# Minibinder mutations against a bacterial 4Fe-4S ferredoxin domain protein

The binder covers a surface with a cysteine-rich loop, a hydrophobic helical patch and several basic side chains. This surface belongs to the target, a bacterial 4Fe-4S ferredoxin iron-sulfur binding domain-containing protein.

Target sequence: MEQFEGPFLLVDPQRCMGCHTCELACAAAHTRAGSIIGAVLARERLHRRNRVVQVDGVKLPVQCRQCQDAPCVRVCPTGATYRTETYTAVDQARCIGCRLCMMVCPFGAIHVATTTVAGQERRAAFKCDLCVNRLGGPACVAACPTQALSLRYPQQEADRASQAAARQFLRSLASQPQLGS

Starting binder, a helical protein of 92 residues: SRGEEEALEAHEKDQKEMEERLKEMVKKGLLSKKEAKKIRRELRNMKKNSREIIKIAYEEMGITDPEIIEMLRYSSSAEYLKFLKRAVKANQ

Folding the sequences together gives this model.
């Protein structure tokens, strides 16, 4: 029986301008205040669940890939990380702050930081939750000015790849000359 | 202050890098003229608004946490600036 893979965020590095707007939108979307400044004034902690990093002079956001067989789930000693039908979730009430998930993530998409859990300050894991409870979809996608970030579904991507491969194959059979620039 | 000066310098460096990246994207045909015009306007707003937000954070709110200051460096929205100005005024 074939299982349906859930959605994921796709980053197009060629379209990223390094503006960090996605980080701001992500942090704001996970506050009660709804804004960075409002959260600071209310003394609410801010946690960016994605980070823009710079590699070889190129900036791009690091995104959780919502892995099906997730290393962060396998390594978690308490089951705080777990797979749902659509995304890999963190139950911070079960998290002990051990950082194992952070260390094993091949994408560097998990951070451990201080937060308030059940009225007590302690360290807990933070990662992208695809904004599953947000009606407008992922805040980072909505905020990106160049549309470098998009929410994608594996079946749709497989269909696009099959179409592209078929077109490339047909072109190779036709051997048609390309119009000059 | 030294922290404020460093944040403003980092902001200017980030702005210059983004402007160069935008020129590169246009040259490579990754953006239409309409998209590029919109983004240039957003960068201009970011340059102005983030600079003001950084100043207010240091001078009026006493915010020095590097993680928070870094996020404020990238704030481009005039709406955030209006909100911040109202919040500072309400605390006087």
């Amino acid at each position: 029986m074939e299982q349906f893979e859930g959605p994921f965020l796709l980053v197009d590095p060629q379209r990223c301008m390094g503006c960090h707007t996605c980080e701001l939108a992500c942090a704001a979307a996970h506050t009660r205040a709804g804004s960075i400044i409002g959260a600071v004034l209310a003394r609410e902690r801010l946690h960016r669940r994605n980070r823009v990093v710079q590699v070889d002079g190129v900036k791009l956001p690091v995104q959780c890939r919502q892995c099906q067989d997730a290393p962060c789930v396998r390594v978690c000693p308490t089951g705080a990380t777990y797979r749902t039908e659509t995304y890999t979730a963190v139950d911070q009430a079960r998290c002990i702050g051990c950082r194992l998930c952070m260390m094993v993530c091949p994408f560097g998409a998990i951070h451990v930081a201080t937060t308030t859990v059940a009225g007590q300050e302690r360290r807990a894991a933070f990662k992208c939750d695809l904004c599953v409870n947000r009606l407008g979809g992922p805040a980072c996608v909505a905020a990106c000015p160049t549309q470098a970030l998009s929410l994608r579904y594996p079946q749709q991507e497989a269909d696009r790849a099959s179409q592209a491969a078929a077109r490339q194959f047909l072109r190779s059979l036709a051997s048609q000359p390309q119009l000059g620039s | 202050s030294r922290g404020e000066e460093e944040a403003l310098e980092a902001h200017e460096k980030d702005q210059k890098e983004m402007e160069e990246r935008l020129k590169e994207m246009v040259k490579k045909g990754l953006l239409s003229k309409k998209e590029a015009k919109k983004i240039r306007r957003e960068l201009r707003n970011m340059k102005k608004n983030s600079r003001e937000i950084i100043k207010i954070a240091y001078e009026e709110m006493g915010i020095t946490d590097p993680e928070i200051i870094e996020m404020l460096r990238y704030s481009s929205s005039a709406e955030y600036l209006k909100f911040l100005k109202r919040a500072v005024k309400a605390n006087q």

All structures and effects on binding are computed, and none has been checked by experiment. Each mutant is built on and compared with the incumbent, the best design so far. Target residues are labelled as such; all others are the binder's.

## 1. R21Y/I63L

R21, in helix 1, hydrogen-bonds to the backbone of target P13, Q14 and C16, while loop residue I63 touches target V40. The pair renders the modelled binder less sticky toward the target and is dropped. No reliable pose emerges. Tyrosine probably cannot reproduce arginine's hydrogen bonds, though I63L may also contribute.

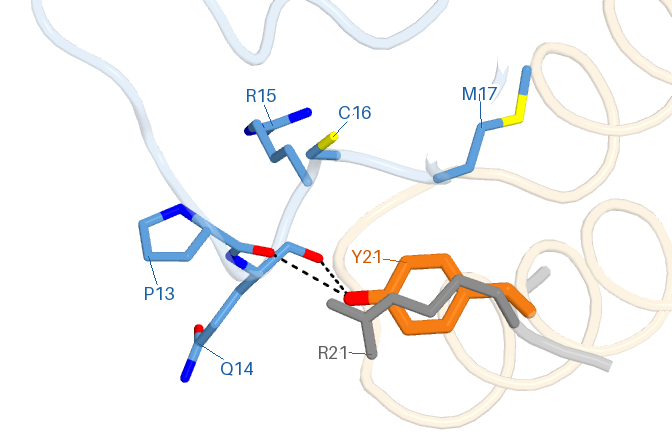
R21Y near target P13 to M17, with the old side chain gray, the new one orange and target residues blue. Dashes in these pictures mark polar contacts in a single prediction; only those that persist from model to model count as bonds in the text.

## 2. M25E

M25, also in helix 1, lies against target R15 and T146. Under M25E, predicted binding is far worse, so methionine stays. The mutant cannot be placed with confidence. Partly burying a carboxylate may cost more than the nearby arginine repays.

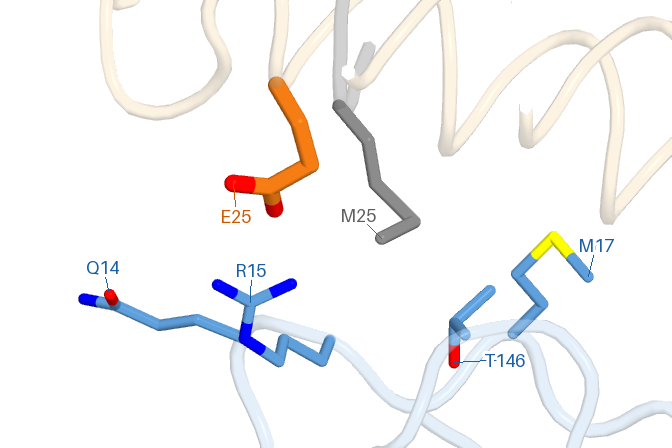
M25E beside target Q14, R15, M17 and T146.

## 3. L43F/A87L

L43 in helix 2 meets target M17, and A87 in helix 4 meets target L41. Under these mutations, computed affinity moves sharply downward, and neither is kept. The bound arrangement is uncertain, but either larger side chain could crowd its site.

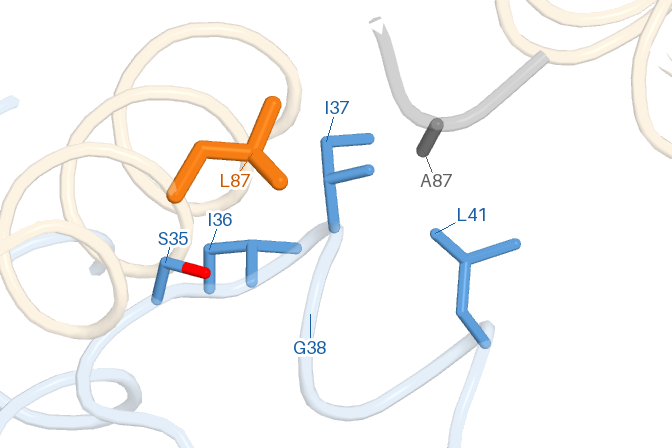
A87L, overlaid on the incumbent's pose, near target I37, G38 and L41.

## 4. I39Y/I68Y

I39 in helix 2 contacts target M17 and T146; I68 in helix 3 contacts target V40. This mutant is predicted to bind far less avidly than the incumbent and is set aside. With no dependable pose, one can only infer that a bulky, polar-tipped ring fits poorly in at least one site.

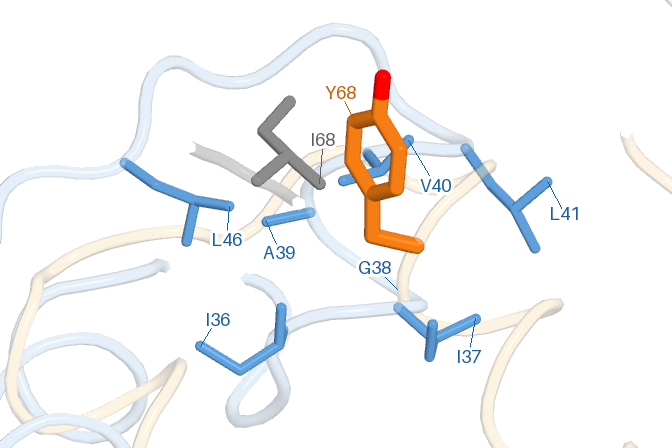
I68Y, overlaid on the incumbent's pose, near target I36 to L41 and L46.

## 5. E42H/Y80E

E42 in helix 2 has no stable partner on the target, and Y80 in helix 4 rests on target S35. If both mutations are introduced, binding is expected to improve greatly, and this mutant becomes the incumbent.

H42 hydrogen-bonds to target T21 and touches target P145. E80 lies along target S35, I36 and I37 and hydrogen-bonds to the backbone of both isoleucines. A carboxylate suits the free amide groups at the start of a helix, so E80 plausibly acts as a cap, although the mutations' contributions cannot be separated. Elsewhere, L72 reaches target I36, while M25 leaves target T146, M61 leaves target L41 and Y74 loses its hydrogen bond to target H20.

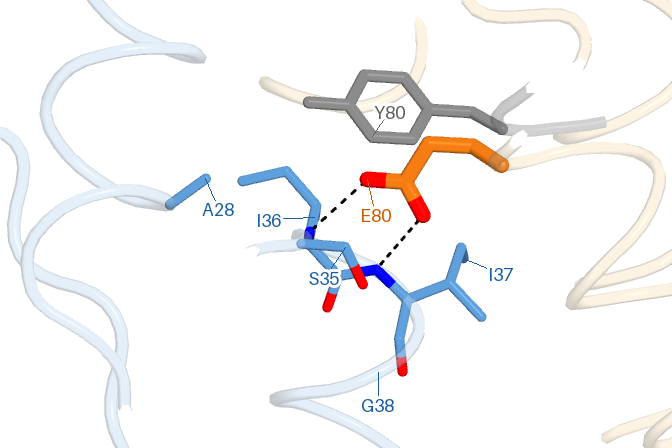
Y80E beside target A28 and S35 to G38.

## 6. F83I

F83, in helix 4, covers target I37 and G38. F83I makes the binder stickier in the prediction and is carried forward. I83 still touches target I37, and A87 regains contact with target L41. The smaller side chain may let the helix settle closer.

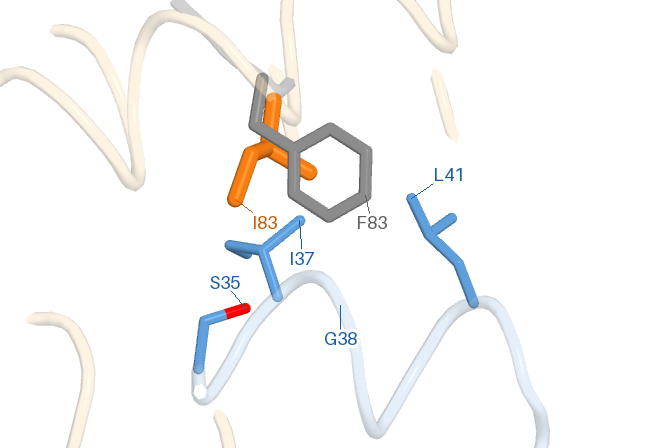
F83I near target S35, I37, G38 and L41.

## 7. E67D/I83L

E67 in helix 3 forms a salt bridge with target R48, and I83 sits on target I37. Under E67D/I83L, modelled binding is essentially unaffected, and the incumbent stands. L83 keeps the packing, while the shorter D67 loses the bridge. That bridge may be dispensable, or offset by one gained between D14 and target K59.

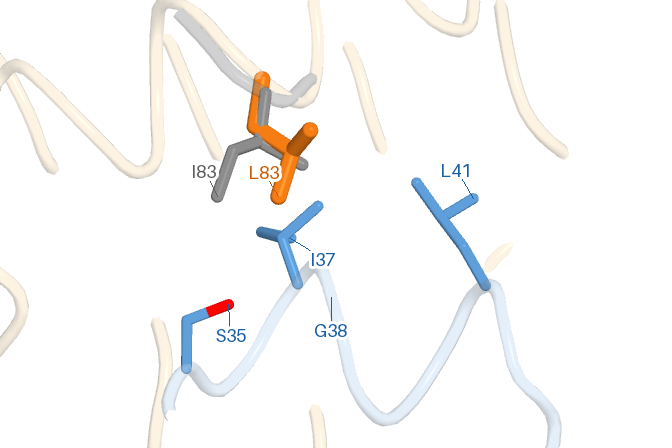
I83L near target S35, I37, G38 and L41.

## 8. L31F

Loop residue L31 only grazes target R15. Under L31F, predicted affinity hardly moves, so leucine stays. The ring lies against target R15 and T146, and D14, M25 and M46 gain contacts, but E67 loses its bridge to target R48. The changes may cancel, or simply be worth little.

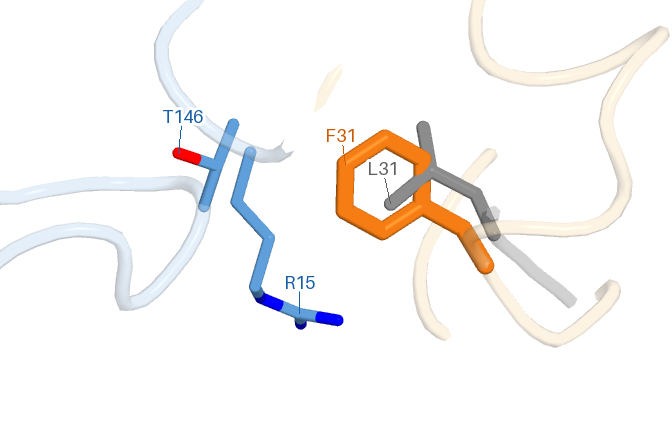
L31F beside target R15 and T146.

## 9. I39T/E67S

I39 touches target M17 and T146, and E67 pairs with target R48. The mutant is expected to bind about as well as the incumbent and is not adopted. T39 keeps the same partners, S67 has none, and L31 reaches target T146. Threonine's branched shape apparently substitutes for isoleucine, and the E67 bridge again looks optional.

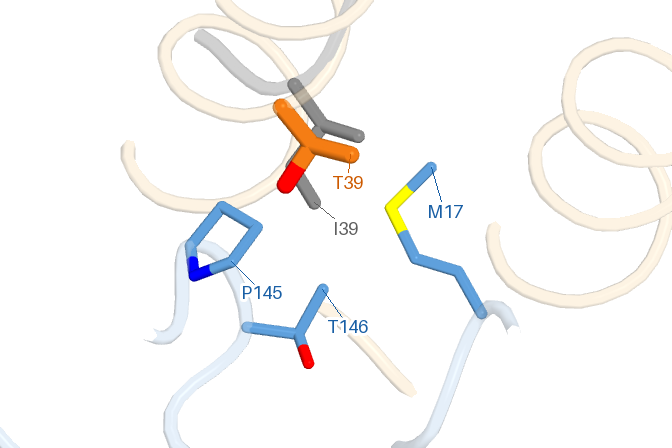
I39T beside target M17, P145 and T146.

## 10. I63G

I63 extends from its loop to target V40. If glycine replaces it, binding is predicted to weaken, so isoleucine remains. G63 makes no lasting contact, although I68 picks up target L46. Lost hydrophobic packing and a floppier loop are both plausible causes.

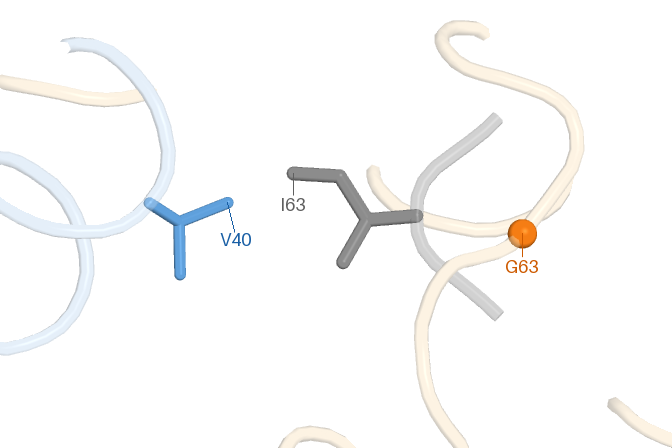
I63G beside target V40.

## 11. Y74R/L84F

Y74 in helix 3 lies on target H20 and L24, and L84 in helix 4 on target I37. The pair leaves the modelled binder less sticky and is dropped. R74 hydrogen-bonds to target H20 but brings positive charge near target R48 and K59. F84 spans target I37 and L41, while I63 and L72 lose packing and E80 loses its hydrogen bond to target I36. Repulsion, displacement by the ring, or both could be responsible.

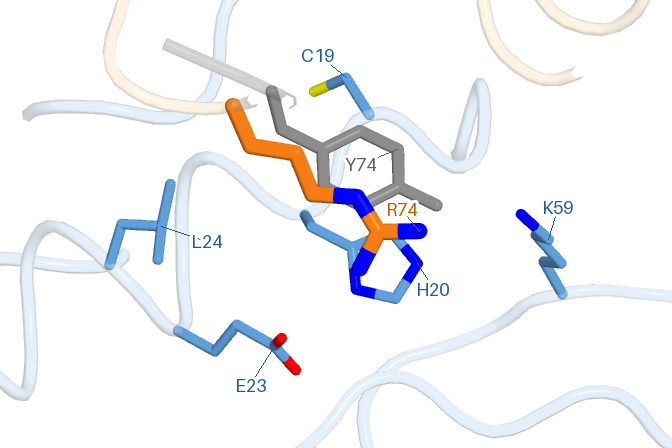
Y74R among target C19, H20, E23, L24 and K59.

## 12. I68M/E80K

I68 touches target V40, and E80 bonds to the backbone of target I36 and I37. Under I68M/E80K, computed binding is much worse, and neither mutation is kept. M68 preserves its contact, whereas K80 merely touches target I37, and the bridge from E35 to target R15 disappears. Lysine cannot accept hydrogen bonds from backbone amides, making it the likelier cause, though it is not tested alone.

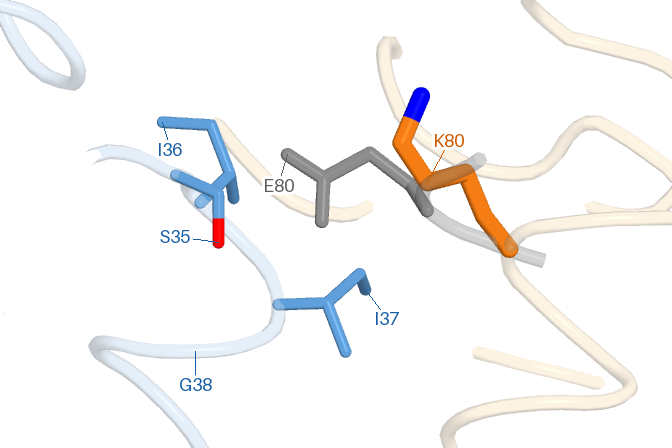
E80K beside target S35 to G38.

## 13. R21M/E70K

R21 engages the backbone of target P13, Q14 and C16, and E70 in helix 3 pairs with target R48. Under these mutations, predicted affinity moves downward, and the incumbent holds. M21 retains only packing against target M17, K70 has no stable partner, and E67 also releases target R48. Either the missing hydrogen bonds or the charge reversal could explain the decline.

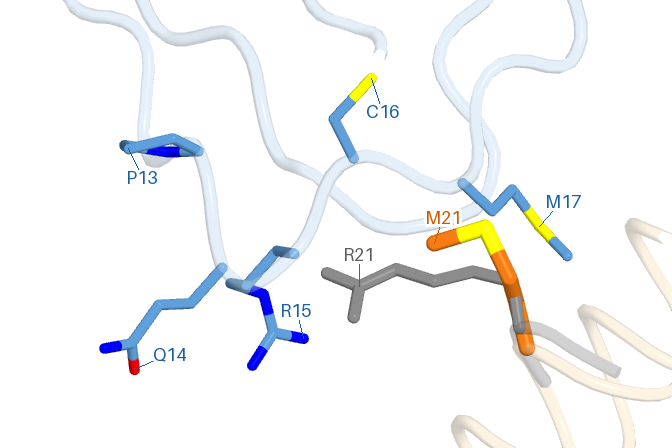
R21M beside target P13 to M17.

## 14. L30A/L84F

Loop residue L30 rests on target Q14 and makes a backbone hydrogen bond to target R15; L84 touches target I37. The mutant is expected to bind less avidly than the incumbent and is discarded. A30 keeps the hydrogen bond but loses the packing, and R21 loses its bond to target Q14. As in mutant 11, F84 adds target L41 while L72 leaves target I36, so the ring may share responsibility.

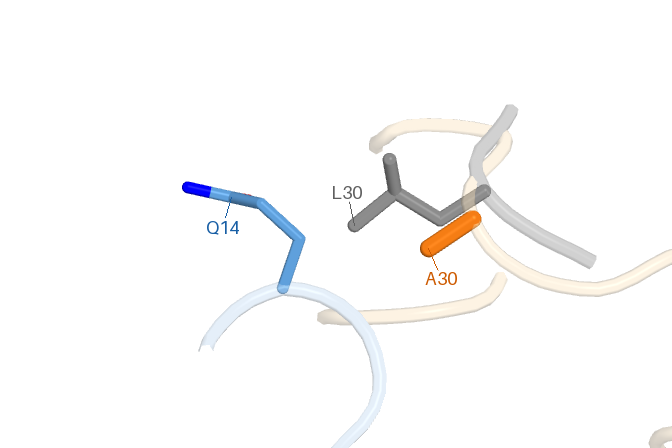
L30A beside target Q14.

## 15. L31F/I83L

L31 makes marginal contact with target R15, and I83 meets target I37. If both mutations are introduced, predicted binding stays about the same, and the incumbent remains. F31 again covers target R15 and T146, and L83 keeps target I37. Both positions seem to tolerate these hydrophobic swaps.

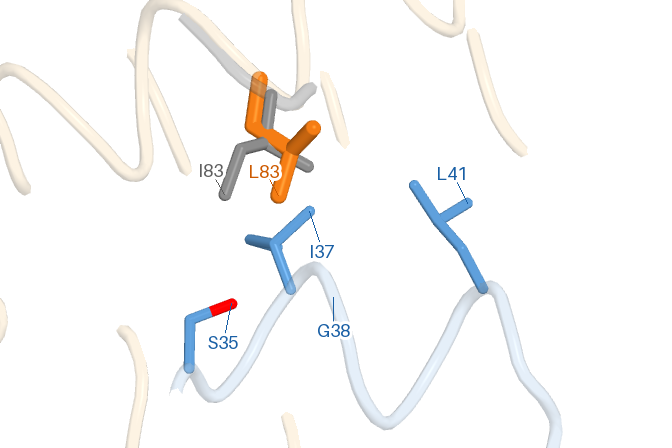
I83L with target S35, I37, G38 and L41.

## 16. L72F/S75L

L72 in helix 3 contacts target I36 and I37, while S75 in the following loop just brushes target L24. Together the mutations render the modelled binder stickier, and both are kept. F72 extends to target V40, and L75 nestles against target L24, I36 and I37, although Y74 gives up target L24. Fuller burial of this hydrophobic patch is the likely gain, with neither mutation isolated.

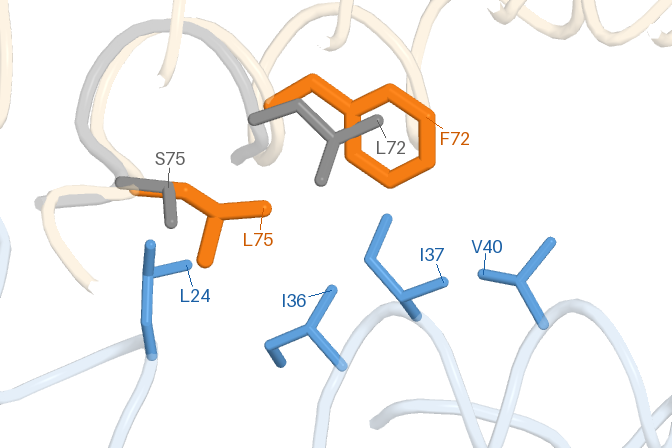
L72F/S75L against target L24, I36, I37 and V40.

## 17. F72E/E80S

F72 covers target I36, I37 and V40, and E80 bonds to the backbone of those isoleucines. Under F72E/E80S, predicted binding is far worse, and the pair is rejected. No trustworthy pose results. Glutamate at 72 would put charge on a nonpolar patch, and serine at 80 may be too short to reach the backbone.

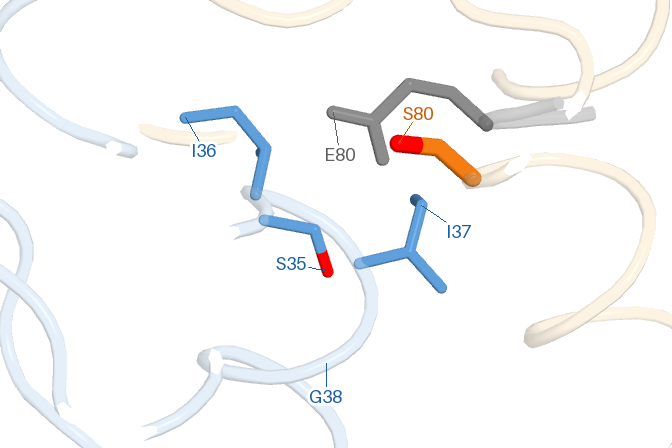
E80S beside target S35 to G38.

## The final design and what the target favors

The best design is mutant 16, which carries E42H/L72F/S75L/Y80E/F83I. It has a confidently modelled interface and is predicted to bind far better than the start.

Final sequence: SRGEEEALEAHEKDQKEMEERLKEMVKKGLLSKKEAKKIRRHLRNMKKNSREIIKIAYEEMGITDPEIIEMFRYLSSAEELKILKRAVKANQ

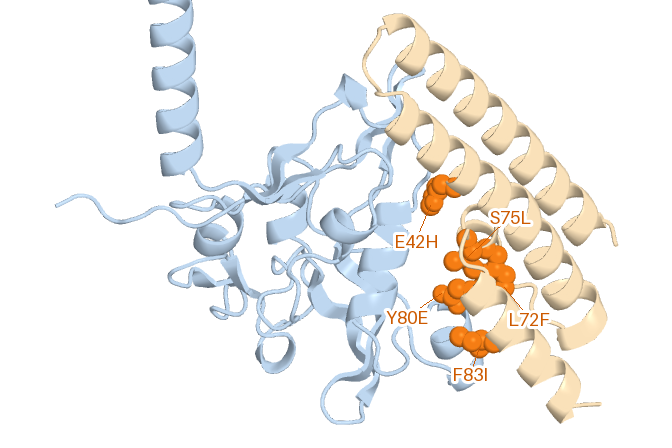
The final complex, with the target pale blue, the binder pale orange and side chains that differ from the start as orange spheres.

The predictions favor close hydrophobic cover of target L24, I36, I37, V40 and L41, supplied by I63, I68, M71, F72, L75, I83, L84 and A87. Fit appears to matter more than bulk: F72 and L75 help together, yet position 83 prefers an aliphatic side chain to phenylalanine. Around the target's cysteine-rich loop, they favor keeping M25, L30 and L43, with a compact branched residue at 39.

The favored polar groups are R21 and E80 against the target backbone, H42 beside target T21, and the acids E35 and E70 facing target R15 and R48. Positions 31 and 67 tolerate the changes tried.

The predictions argue against glutamate at 25 and glycine at 63. On the weaker evidence of paired mutations, they also disfavor replacing R21 or E80, placing charge on the hydrophobic patch, adding positive charge near target R48 and K59, and enlarging positions 39, 43, 84 or 87.